Student: The target is a bacterial precorrin-2 dehydrogenase, possibly a single domain of it: MKYYPIFLNVKDRPCLVAGGGQVGARKAKTLVSAGAWVTVVSPEFCDHLAEMPGIRKIQRCFDPKDLDQIFLVFAATGDTAVNRQIQNLARKARVLCNSADAPDQGDFILPAVMNRGDLICAVSTCGASPALARKIRMDLDQAYGPEYATFLVLMKAVREKLLASGHDPDGHKHIFRTMMERNLPGLVAANDMAAIDAVMQELLGSQFNVKELIPQ

The starting design is a 72-residue minibinder: VDEDEEDEVENKNVARNTMERAARELEEGEKEEAKELVEEVRRWMKKLENPDGIIEKFDRLIEELGIEELLQ

Predicted structure:
């Protein structure tokens, strides 16, 4: 195994992006979207970064002290020597580092991602074929539509209500089996609210309001 | 799901996470920092190509997070 696959929790973690161009902007946006506390350091900022909310901007070149108390850094400057410096300093400071121009020399790589709320699929060919990784991700996008985000919301809601009641110790298996036997993902895709409600009533009884769990 | 739908979800997450940070700053007594964060989101969403879904999300977040006072 060339890389150890993980889902990294960056929520409320201090993350640094070195570089104010389009590559840095993309990294900063995905980090803010994941709930990180993002600082971008660069002498200049592209318009996308200048307008992006929730980012601390430091207008200057990278300084080694910028890594103090940082969980993760992207070395995304246009200067290979600066990116190498950041990578070396991050290693010594035990800061997770990805370098845009030498990804195989960093601590982690970025996969192709399909996201459906709490359903996340990450595809990597470990640099062998980015095109194959994208194709497989696109196949997953087709196989698992947006209805799976709602399906997981419903499953989580049922599990939470059953756990609060302290009932069935095998309830998780029963919930999943019933939802799949009733084709709940298909009912969500078809927007069949009456059928969805019937499945939820079967699982929870009459104490359920489907509209509150599936906002338009 | 195409790139436009992925961008919309990501933009909604950016808005949510920024406004949740604003709510936290308000709770900690940093009202001016909280106001600036909300205003950053408001300015940004007006510049998006497809702003309507984000505007709806913004309005719901104001109510959900109980931060209506930051709109002044």
């Amino acid at each position: 195994m060339k890389y150890y696959p993980i889902f990294l929790n960056v929520k409320d973690r201090p993350c640094l992006v070195a570089g104010g161009g389009q590559v840095g902007a993309r990294k900063a946006k995905t980090l803010v979207s994941a709930g990180a506390w993002v600082t971008v350091v660069s002498p200049e900022f592209c318009d996308h970064l200048a307008e992006m909310p929730g980012i601390r901007k430091i207008q200057r070149c990278f300084d080694p002290k910028d890594l103090d108390q940082i969980f993760l850094v992207f070395a995304a400057t246009g200067d290979t020597a600066v990116n190498r410096q950041i990578q070396n300093l991050a290693r010594k400071a035990r800061v997770l580092c990805n370098s845009a121009d030498a990804p195989d020399q960093g601590d982690f790589i970025l996969p192709a991602v399909m996201n459906r709320g709490d359903l996340i699929c990450a595809v990597s060919t470990c640099g062998a074929s980015p095109a194959l990784a994208r194709k497989i991700r696109m196949d997953l996008d087709q196989a698992y539509g947006p209805e799976y985000a709602t399906f997981l919301v419903l499953m989580k809601a049922v599990r939470e209500k059953l756990l609060a009641s302290g009932h069935d110790p095998d309830g998780h298996k029963h919930i999943f089996r019933t939802m799949m036997e009733r084709n709940l993902p298909g009912l969500v895709a078809a927007n069949d609210m009456a059928a969805i409600d019937a499945v939820m009533q079967e699982l929870l009884g009459s104490q359920f309001n489907v509209k509150e769990l599936i906002p338009q | 799901v195409d790139e436009d739908e992925e961008d919309e979800v990501e933009n909604k997450n950016v808005a949510r996470n920024t406004m949740e940070r604003a709510a936290r700053e308000l709770e900690e007594g940093e009202k001016e920092e909280a106001k600036e964060l909300v205003e950053e989101v408001r300015r940004w969403m007006k510049k998006l190509e497809n702003p309507d879904g984000i505007i709806e999300k913004f309005d719901r977040l104001i109510e959900e997070l109980g931060i209506e006072e930051l709109l002044q």

Where do they meet?

Tutor: Every structure and binding outcome here comes from computation, not experiment. The binder's first two helices gather around a target loop containing Pro53 and Gly54. The first also lies against the target helix bearing Arg26, Lys29, Val32 and Ser33. Elsewhere, binder Glu20, Arg24 and Lys47 form salt bridges with target Lys11, Asp12 and Glu51, respectively.

Student: Call the best design so far the parent. Its Glu10, in helix 1, pairs with target Arg26 and rests against Lys29 and Ser33. Should changing glutamate 10 to methionine make binding worse?

Tutor: Yes, it is predicted to be far worse. The mutant cannot be placed reliably, so its contacts are unknown. Removing a negative charge beside two positive target residues is a plausible cause.

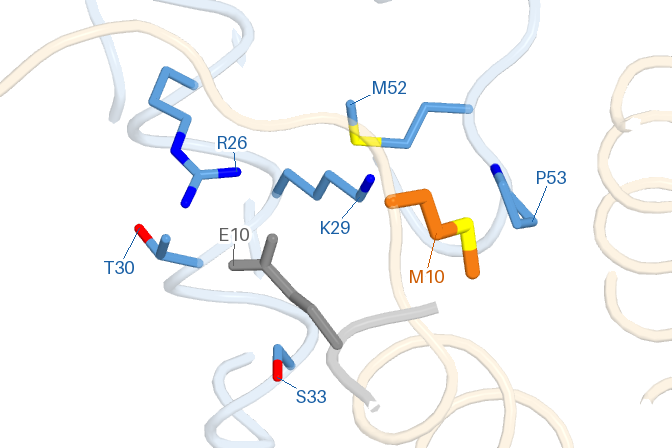
Glutamate 10 (gray) to methionine (orange), overlaid on the parent's pose, with target residues including Arg26, Lys29 and Ser33 in blue. Each close-up shows one of several predicted models, with close polar atoms joined by dashes; a bond that most other predictions lack is treated as absent in the text.

Student: And glutamate 10 to histidine, replacing the same salt bridge: gain, loss or wash?

Tutor: A predicted loss. His10 touches target Lys29 and Thr30 and hydrogen-bonds to Ser33, while binder Glu6 and Asp7 take over Arg26. Binder Glu20 loses its bridge to target Lys11. Histidine's polar contacts may only partly replace the charge.

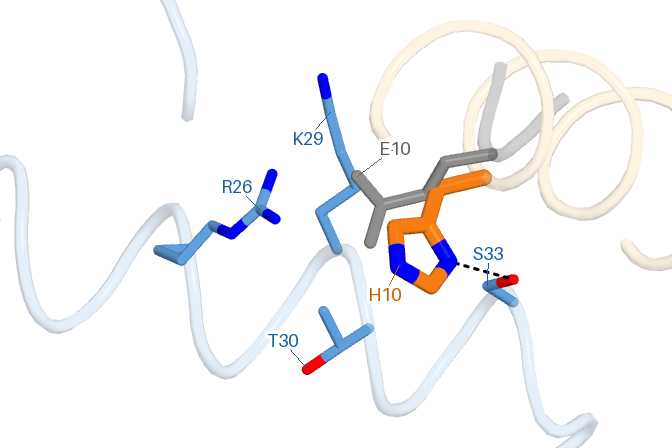
Glutamate 10 to histidine, beside target Arg26, Lys29, Thr30 and Ser33.

Student: Binder Glu6, in a loop, grazes target Val113, and Val41, in helix 2, sits against target Pro53. What is the impact of glutamate 6 to tyrosine with valine 41 to glutamate?

Tutor: Predicted binding strength falls sharply, and no dependable arrangement emerges. A charge against the nonpolar proline ring could be costly, but either substitution might be responsible.

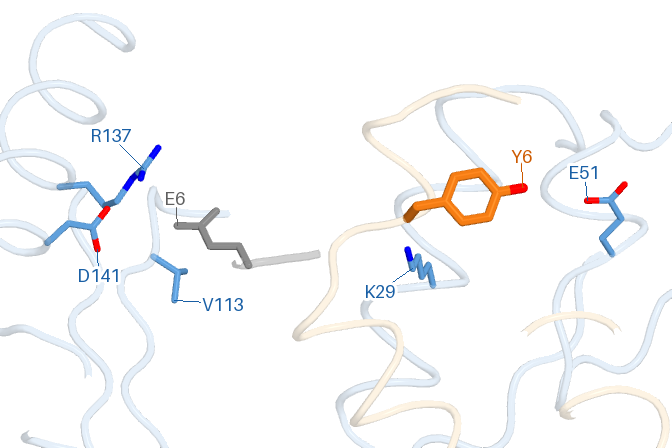
Glutamate 6 to tyrosine, overlaid on the parent's pose, with target Val113, Arg137 and Asp141.

Student: Val14, in the binder's first helix, nestles among target Val32, Ser33 and Pro53. Does valine 14 to glutamate weaken the interaction?

Tutor: Yes, the modelled interaction weakens greatly, leaving the binder's position uncertain. Glutamate would probably have to shed water in this largely nonpolar spot without adequate compensation for its charge.

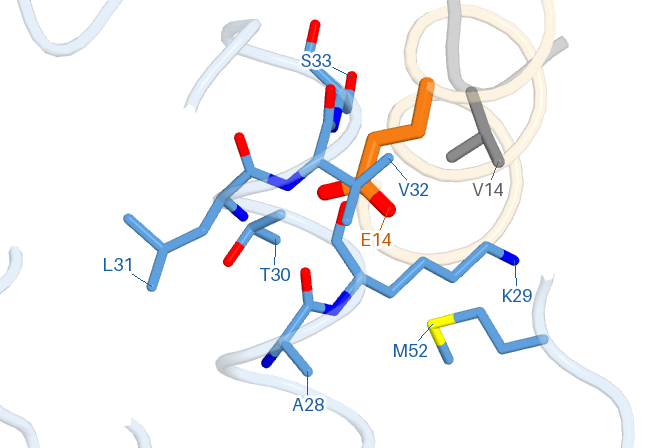
Valine 14 to glutamate, superimposed on the parent's pose, near target Lys29, Val32 and Ser33.

Student: Back at the binder's Val41, against target Pro53, is binding preserved, improved or reduced by valine 41 to methionine?

Tutor: Preserved, by prediction. Met41 still leans on the proline, suggesting room for a longer, flexible nonpolar side chain. With no clear advantage, the parent keeps valine.

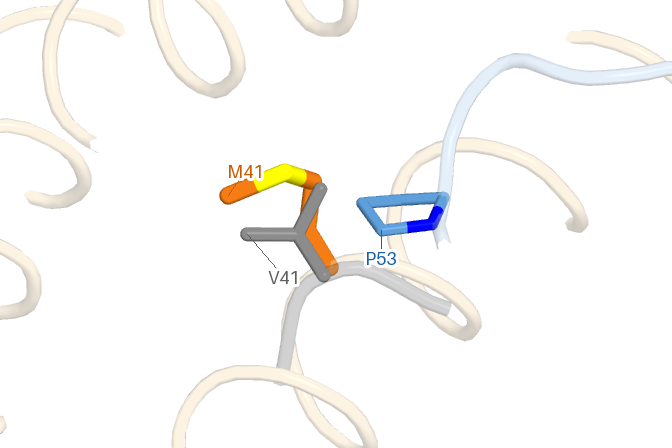
Valine 41 to methionine, beside target Pro53.

Student: In helix 2, binder Glu40 touches target Pro53 and hydrogen-bonds to the Gly54 backbone, while Lys47 pairs with target Glu51. Should glutamate 40 to lysine with lysine 47 to alanine bind worse than the parent?

Tutor: Yes, much worse in the predictions, with no trustworthy pose. Alanine cannot make the salt bridge, and lysine may disrupt the backbone hydrogen bond, but their effects cannot be separated.

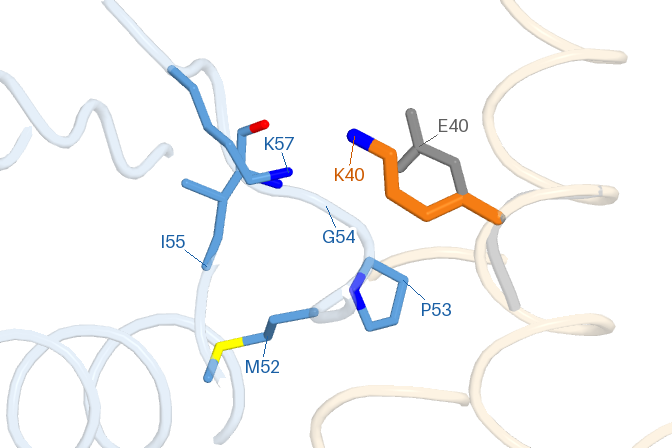
Glutamate 40 to lysine, overlaid on the parent's pose, near target Pro53, Gly54 and Lys57.

Student: Binder Val9, in helix 1, has no consistent target contact. Take valine 9 to glutamate, plus glutamate 40 to glutamine at that Gly54 contact: gain, loss or wash?

Tutor: A computed gain, and this mutant becomes the parent. Glu9 finds no lasting partner, Gln40 keeps the same contacts, and binder Val1 leaves target Arg116. Those contacts do not explain the gain, and neither substitution can take sole credit.

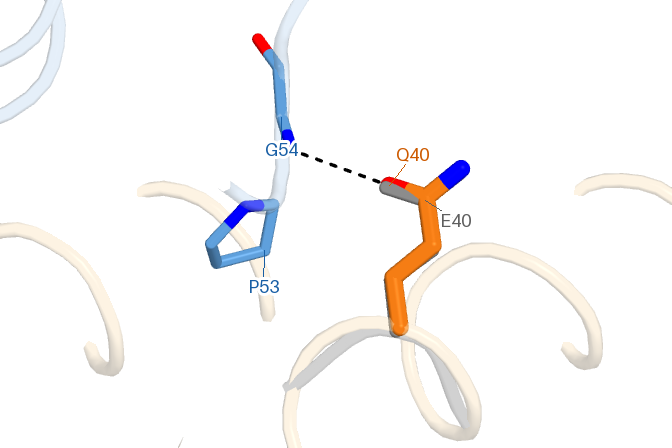
Glutamate 40 to glutamine, beside target Pro53 and Gly54.

Student: Binder Gln40 now holds the target's Gly54 backbone, and Arg60, in helix 3, touches target Gln216. What does glutamine 40 to leucine with arginine 60 to isoleucine do?

Tutor: Expected binding strength drops steeply. Leu40 only brushes target Pro53, and Ile60 has no regular partner. Leucine's side chain cannot hydrogen-bond, which may matter, though so may the lost arginine contact.

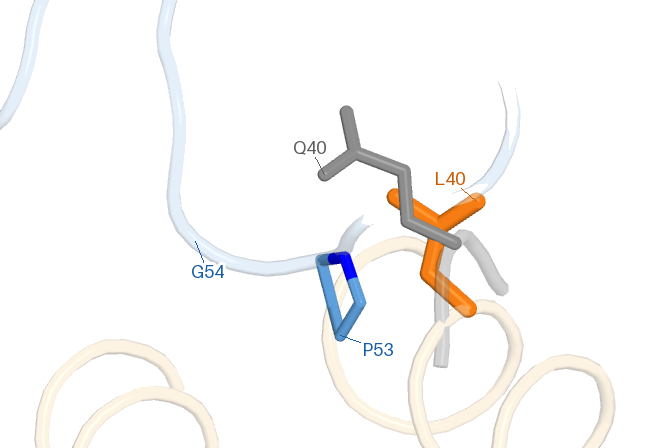
Glutamine 40 to leucine, with target Pro53 and Gly54.

Student: In this parent, Glu10 forms its salt bridge with target Lys29. Does glutamate 10 to tryptophan weaken the interaction?

Tutor: Yes, severely, according to the predictions. Trp10 lies against target Thr30 and Ser33 instead, and binder Glu6 picks up target Arg137. As with methionine and histidine, a different side chain seems a poor exchange for an acid near this basic patch.

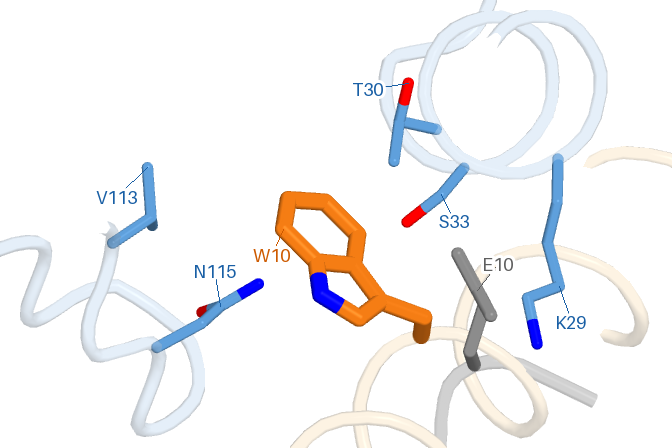
Glutamate 10 to tryptophan, near target Lys29, Thr30 and Ser33.

Student: Binder Thr18, in helix 1, meets target Pro53 and Gly54, and Trp44, in helix 2, covers that proline. Is binding preserved, improved or reduced by threonine 18 to isoleucine with tryptophan 44 to leucine?

Tutor: Greatly reduced in the modelling, with no settled placement. Isoleucine might crowd the loop, or leucine might cover too little of the proline; this pair cannot tell us which.

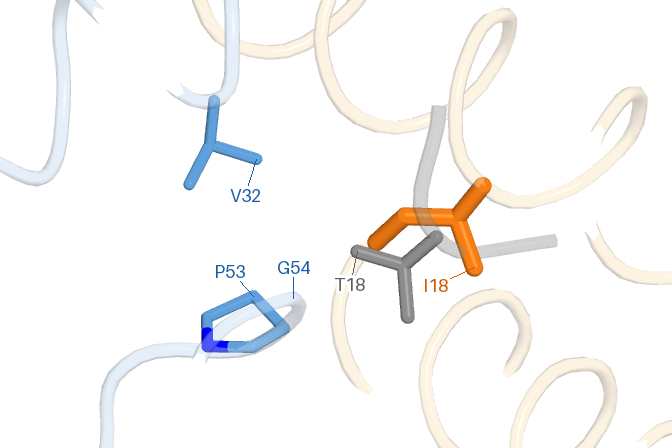
Threonine 18 to isoleucine, with target Val32, Pro53 and Gly54.

Student: Leu37, in the binder's second helix, just reaches target Gly54. Should leucine 37 to arginine bind worse than the parent?

Tutor: Yes, worse is the prediction. Arg37 also only skims Gly54, but binder Gln40 moves its hydrogen bond from that residue's backbone to target Met52's. The cost may come from disturbing this neighbour.

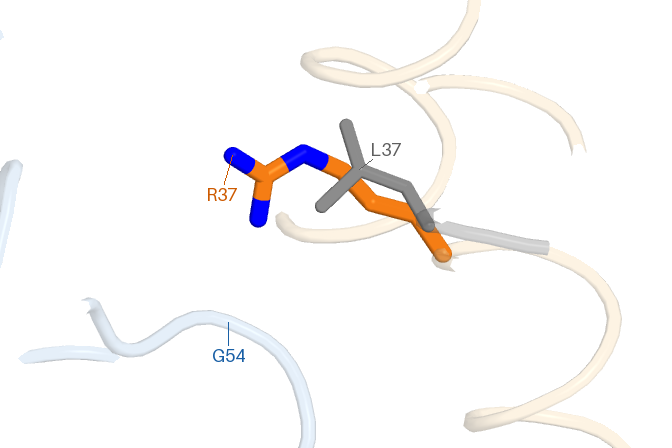
Leucine 37 to arginine, beside target Gly54.

Student: Binder Asn13, in helix 1, hydrogen-bonds to target Ser33, as Gln40 does to target Gly54. Asparagine 13 to leucine with glutamine 40 to asparagine: gain, loss or wash?

Tutor: A modelled loss. Leu13 still touches target Ser33, and Asn40 target Pro53, but both hydrogen bonds disappear. Leucine lacks a polar group, and asparagine is probably too short to reach. Either could account for the result.

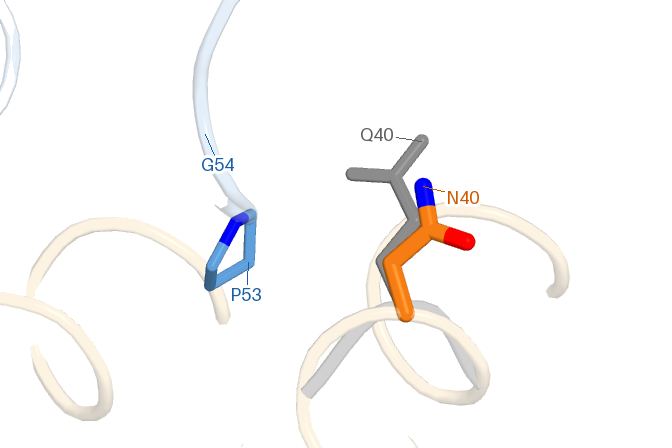
Glutamine 40 to asparagine, near target Pro53 and Gly54.

Student: What is the impact of threonine 18 to valine, where the binder meets target Pro53 and Gly54?

Tutor: Predicted binding strength increases, so Val18 joins Glu9 and Gln40 in the parent. It keeps both contacts, although binder Asn13 loses its hydrogen bond to target Ser33. Valine swaps threonine's hydroxyl for a methyl with little change in shape, which likely suits the nonpolar proline.

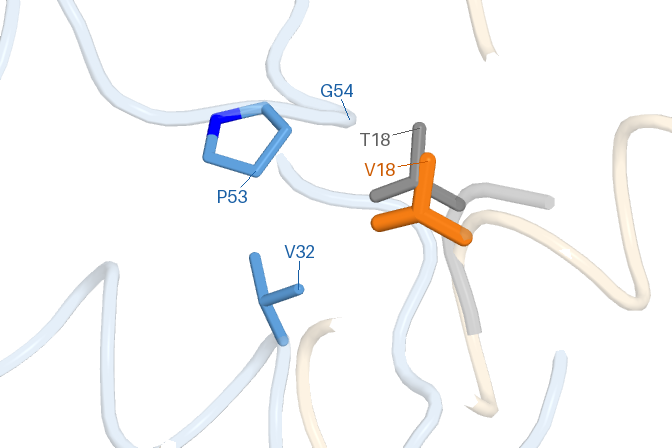
Threonine 18 to valine, with target Val32, Pro53 and Gly54.

Student: Binder Trp44 still covers target Pro53. Does tryptophan 44 to phenylalanine weaken the interaction?

Tutor: Yes, the computed interaction is much weaker. Phe44 reaches the proline, but binder Val41 no longer does. Tryptophan's larger ring system may hold this cluster together, which would also fit the earlier mutant containing Leu44.

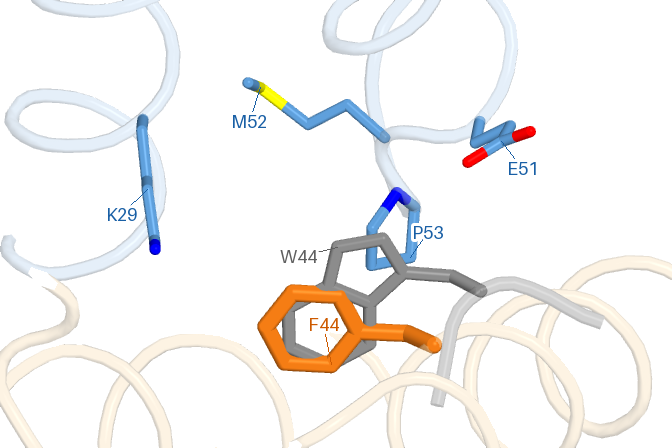
Tryptophan 44 to phenylalanine, near target Lys29, Glu51, Met52 and Pro53.

Student: With Val18 against target Pro53 and Gly54, is binding preserved, improved or reduced by valine 18 to phenylalanine?

Tutor: Sharply reduced, by prediction, and no reliable complex emerges. The ring is probably too large for the space. A tight size limit would fit the isoleucine mutant too, though that one also lacks Trp44.

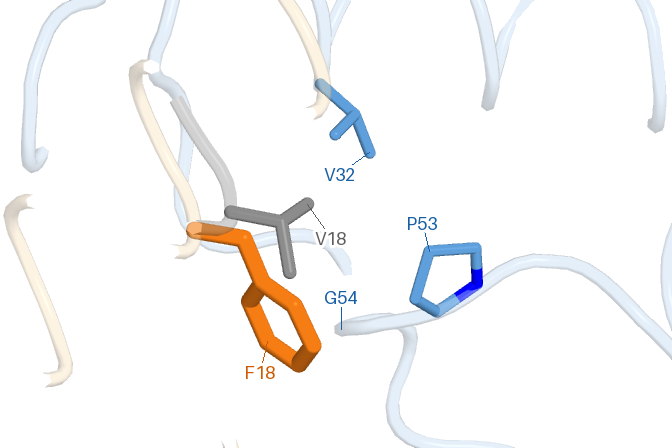
Valine 18 to phenylalanine, beside target Val32, Pro53 and Gly54.

Student: The parent's Glu6 has no persistent contact, and its Asn13 rests on target Ser33. Should glutamate 6 to serine with asparagine 13 to alanine bind worse?

Tutor: Yes, it is expected to bind worse. Ser6 lightly brushes target Asn115, Arg116 and Asp141, Ala13 stays on Ser33, and binder Glu10 gains a salt bridge with target Lys29. These contacts offer no clear explanation.

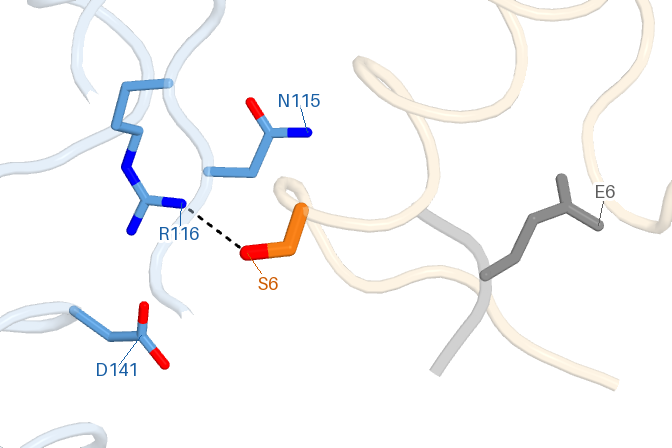
Glutamate 6 to serine, with the parent overlaid on the mutant's pose, near target Asn115, Arg116 and Asp141.

Student: Binder Glu9 now grazes target Asn115 and Gly117, while Val18 sits on target Pro53 and Gly54. Glutamate 9 to leucine with valine 18 to glutamine: gain, loss or wash?

Tutor: A large predicted loss. Leu9 contacts target Asn115, Gln18 stays on the loop, and binder Arg21 gains target Asp12, Gly35 and Trp37. However, binder Asn17 leaves target Gly35, Glu20 loses its bridge to target Lys11, and Gln40 loses its hydrogen bond to target Gly54. A longer polar residue at 18 may shift the interface, but Leu9 could contribute.

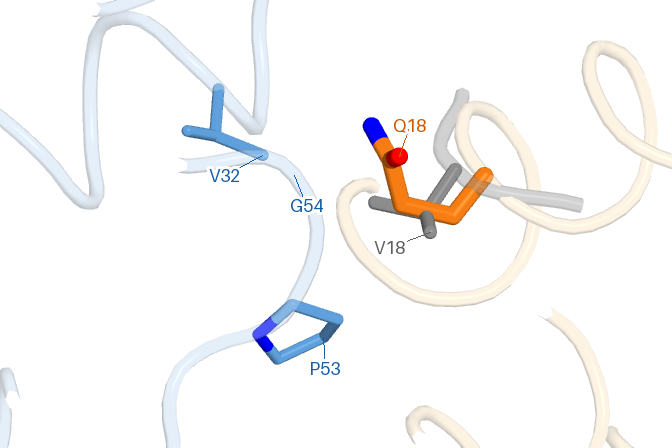
Valine 18 to glutamine, with target Val32, Pro53 and Gly54.

Student: Which design comes out best overall?

Tutor: The one carrying valine 9 to glutamate, threonine 18 to valine and glutamate 40 to glutamine. It is predicted to bind far better than the start, with a confidently modelled interface. Its sequence is: VDEDEEDEEENKNVARNVMERAARELEEGEKEEAKELVEQVRRWMKKLENPDGIIEKFDRLIEELGIEELLQ

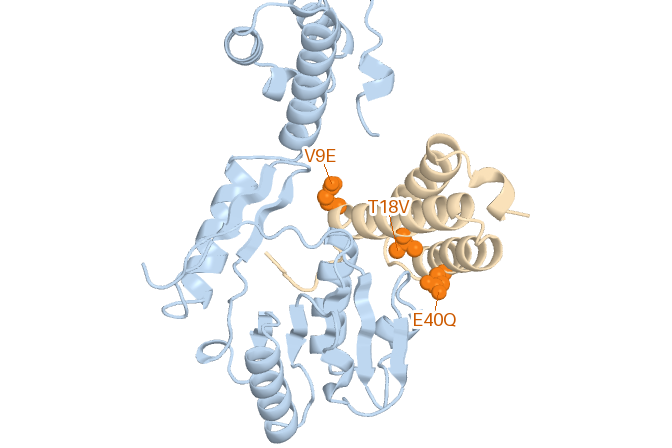
The whole final complex, with the target pale blue, the binder pale orange and side chains that differ from the start as orange spheres.

Student: So what does this target want from a binder?

Tutor: The predictions favor a closely fitted nonpolar cluster around target Pro53. On the binder, that means valine at 14 and 18, tryptophan at 44, and valine or methionine at 41.

Around that cluster, they favor glutamate at 10, near target Lys29, and a side chain at 40 that can hydrogen-bond to the target's Gly54 backbone. The best design uses glutamine there, though its benefit is only seen together with Glu9. That design also keeps Asn11 bonded to target Lys29, Asn17 bonded to the target backbone at Val32 and Ser33, and the salt bridges from Glu20, Arg24 and Lys47, none of which is tested alone.

The predictions argue against a negative charge at binder position 14, bulk at 18, a smaller ring at 44, arginine at 37 and removal of the acid at 10. Near the proline, they favor getting the size to fit as well as the chemistry.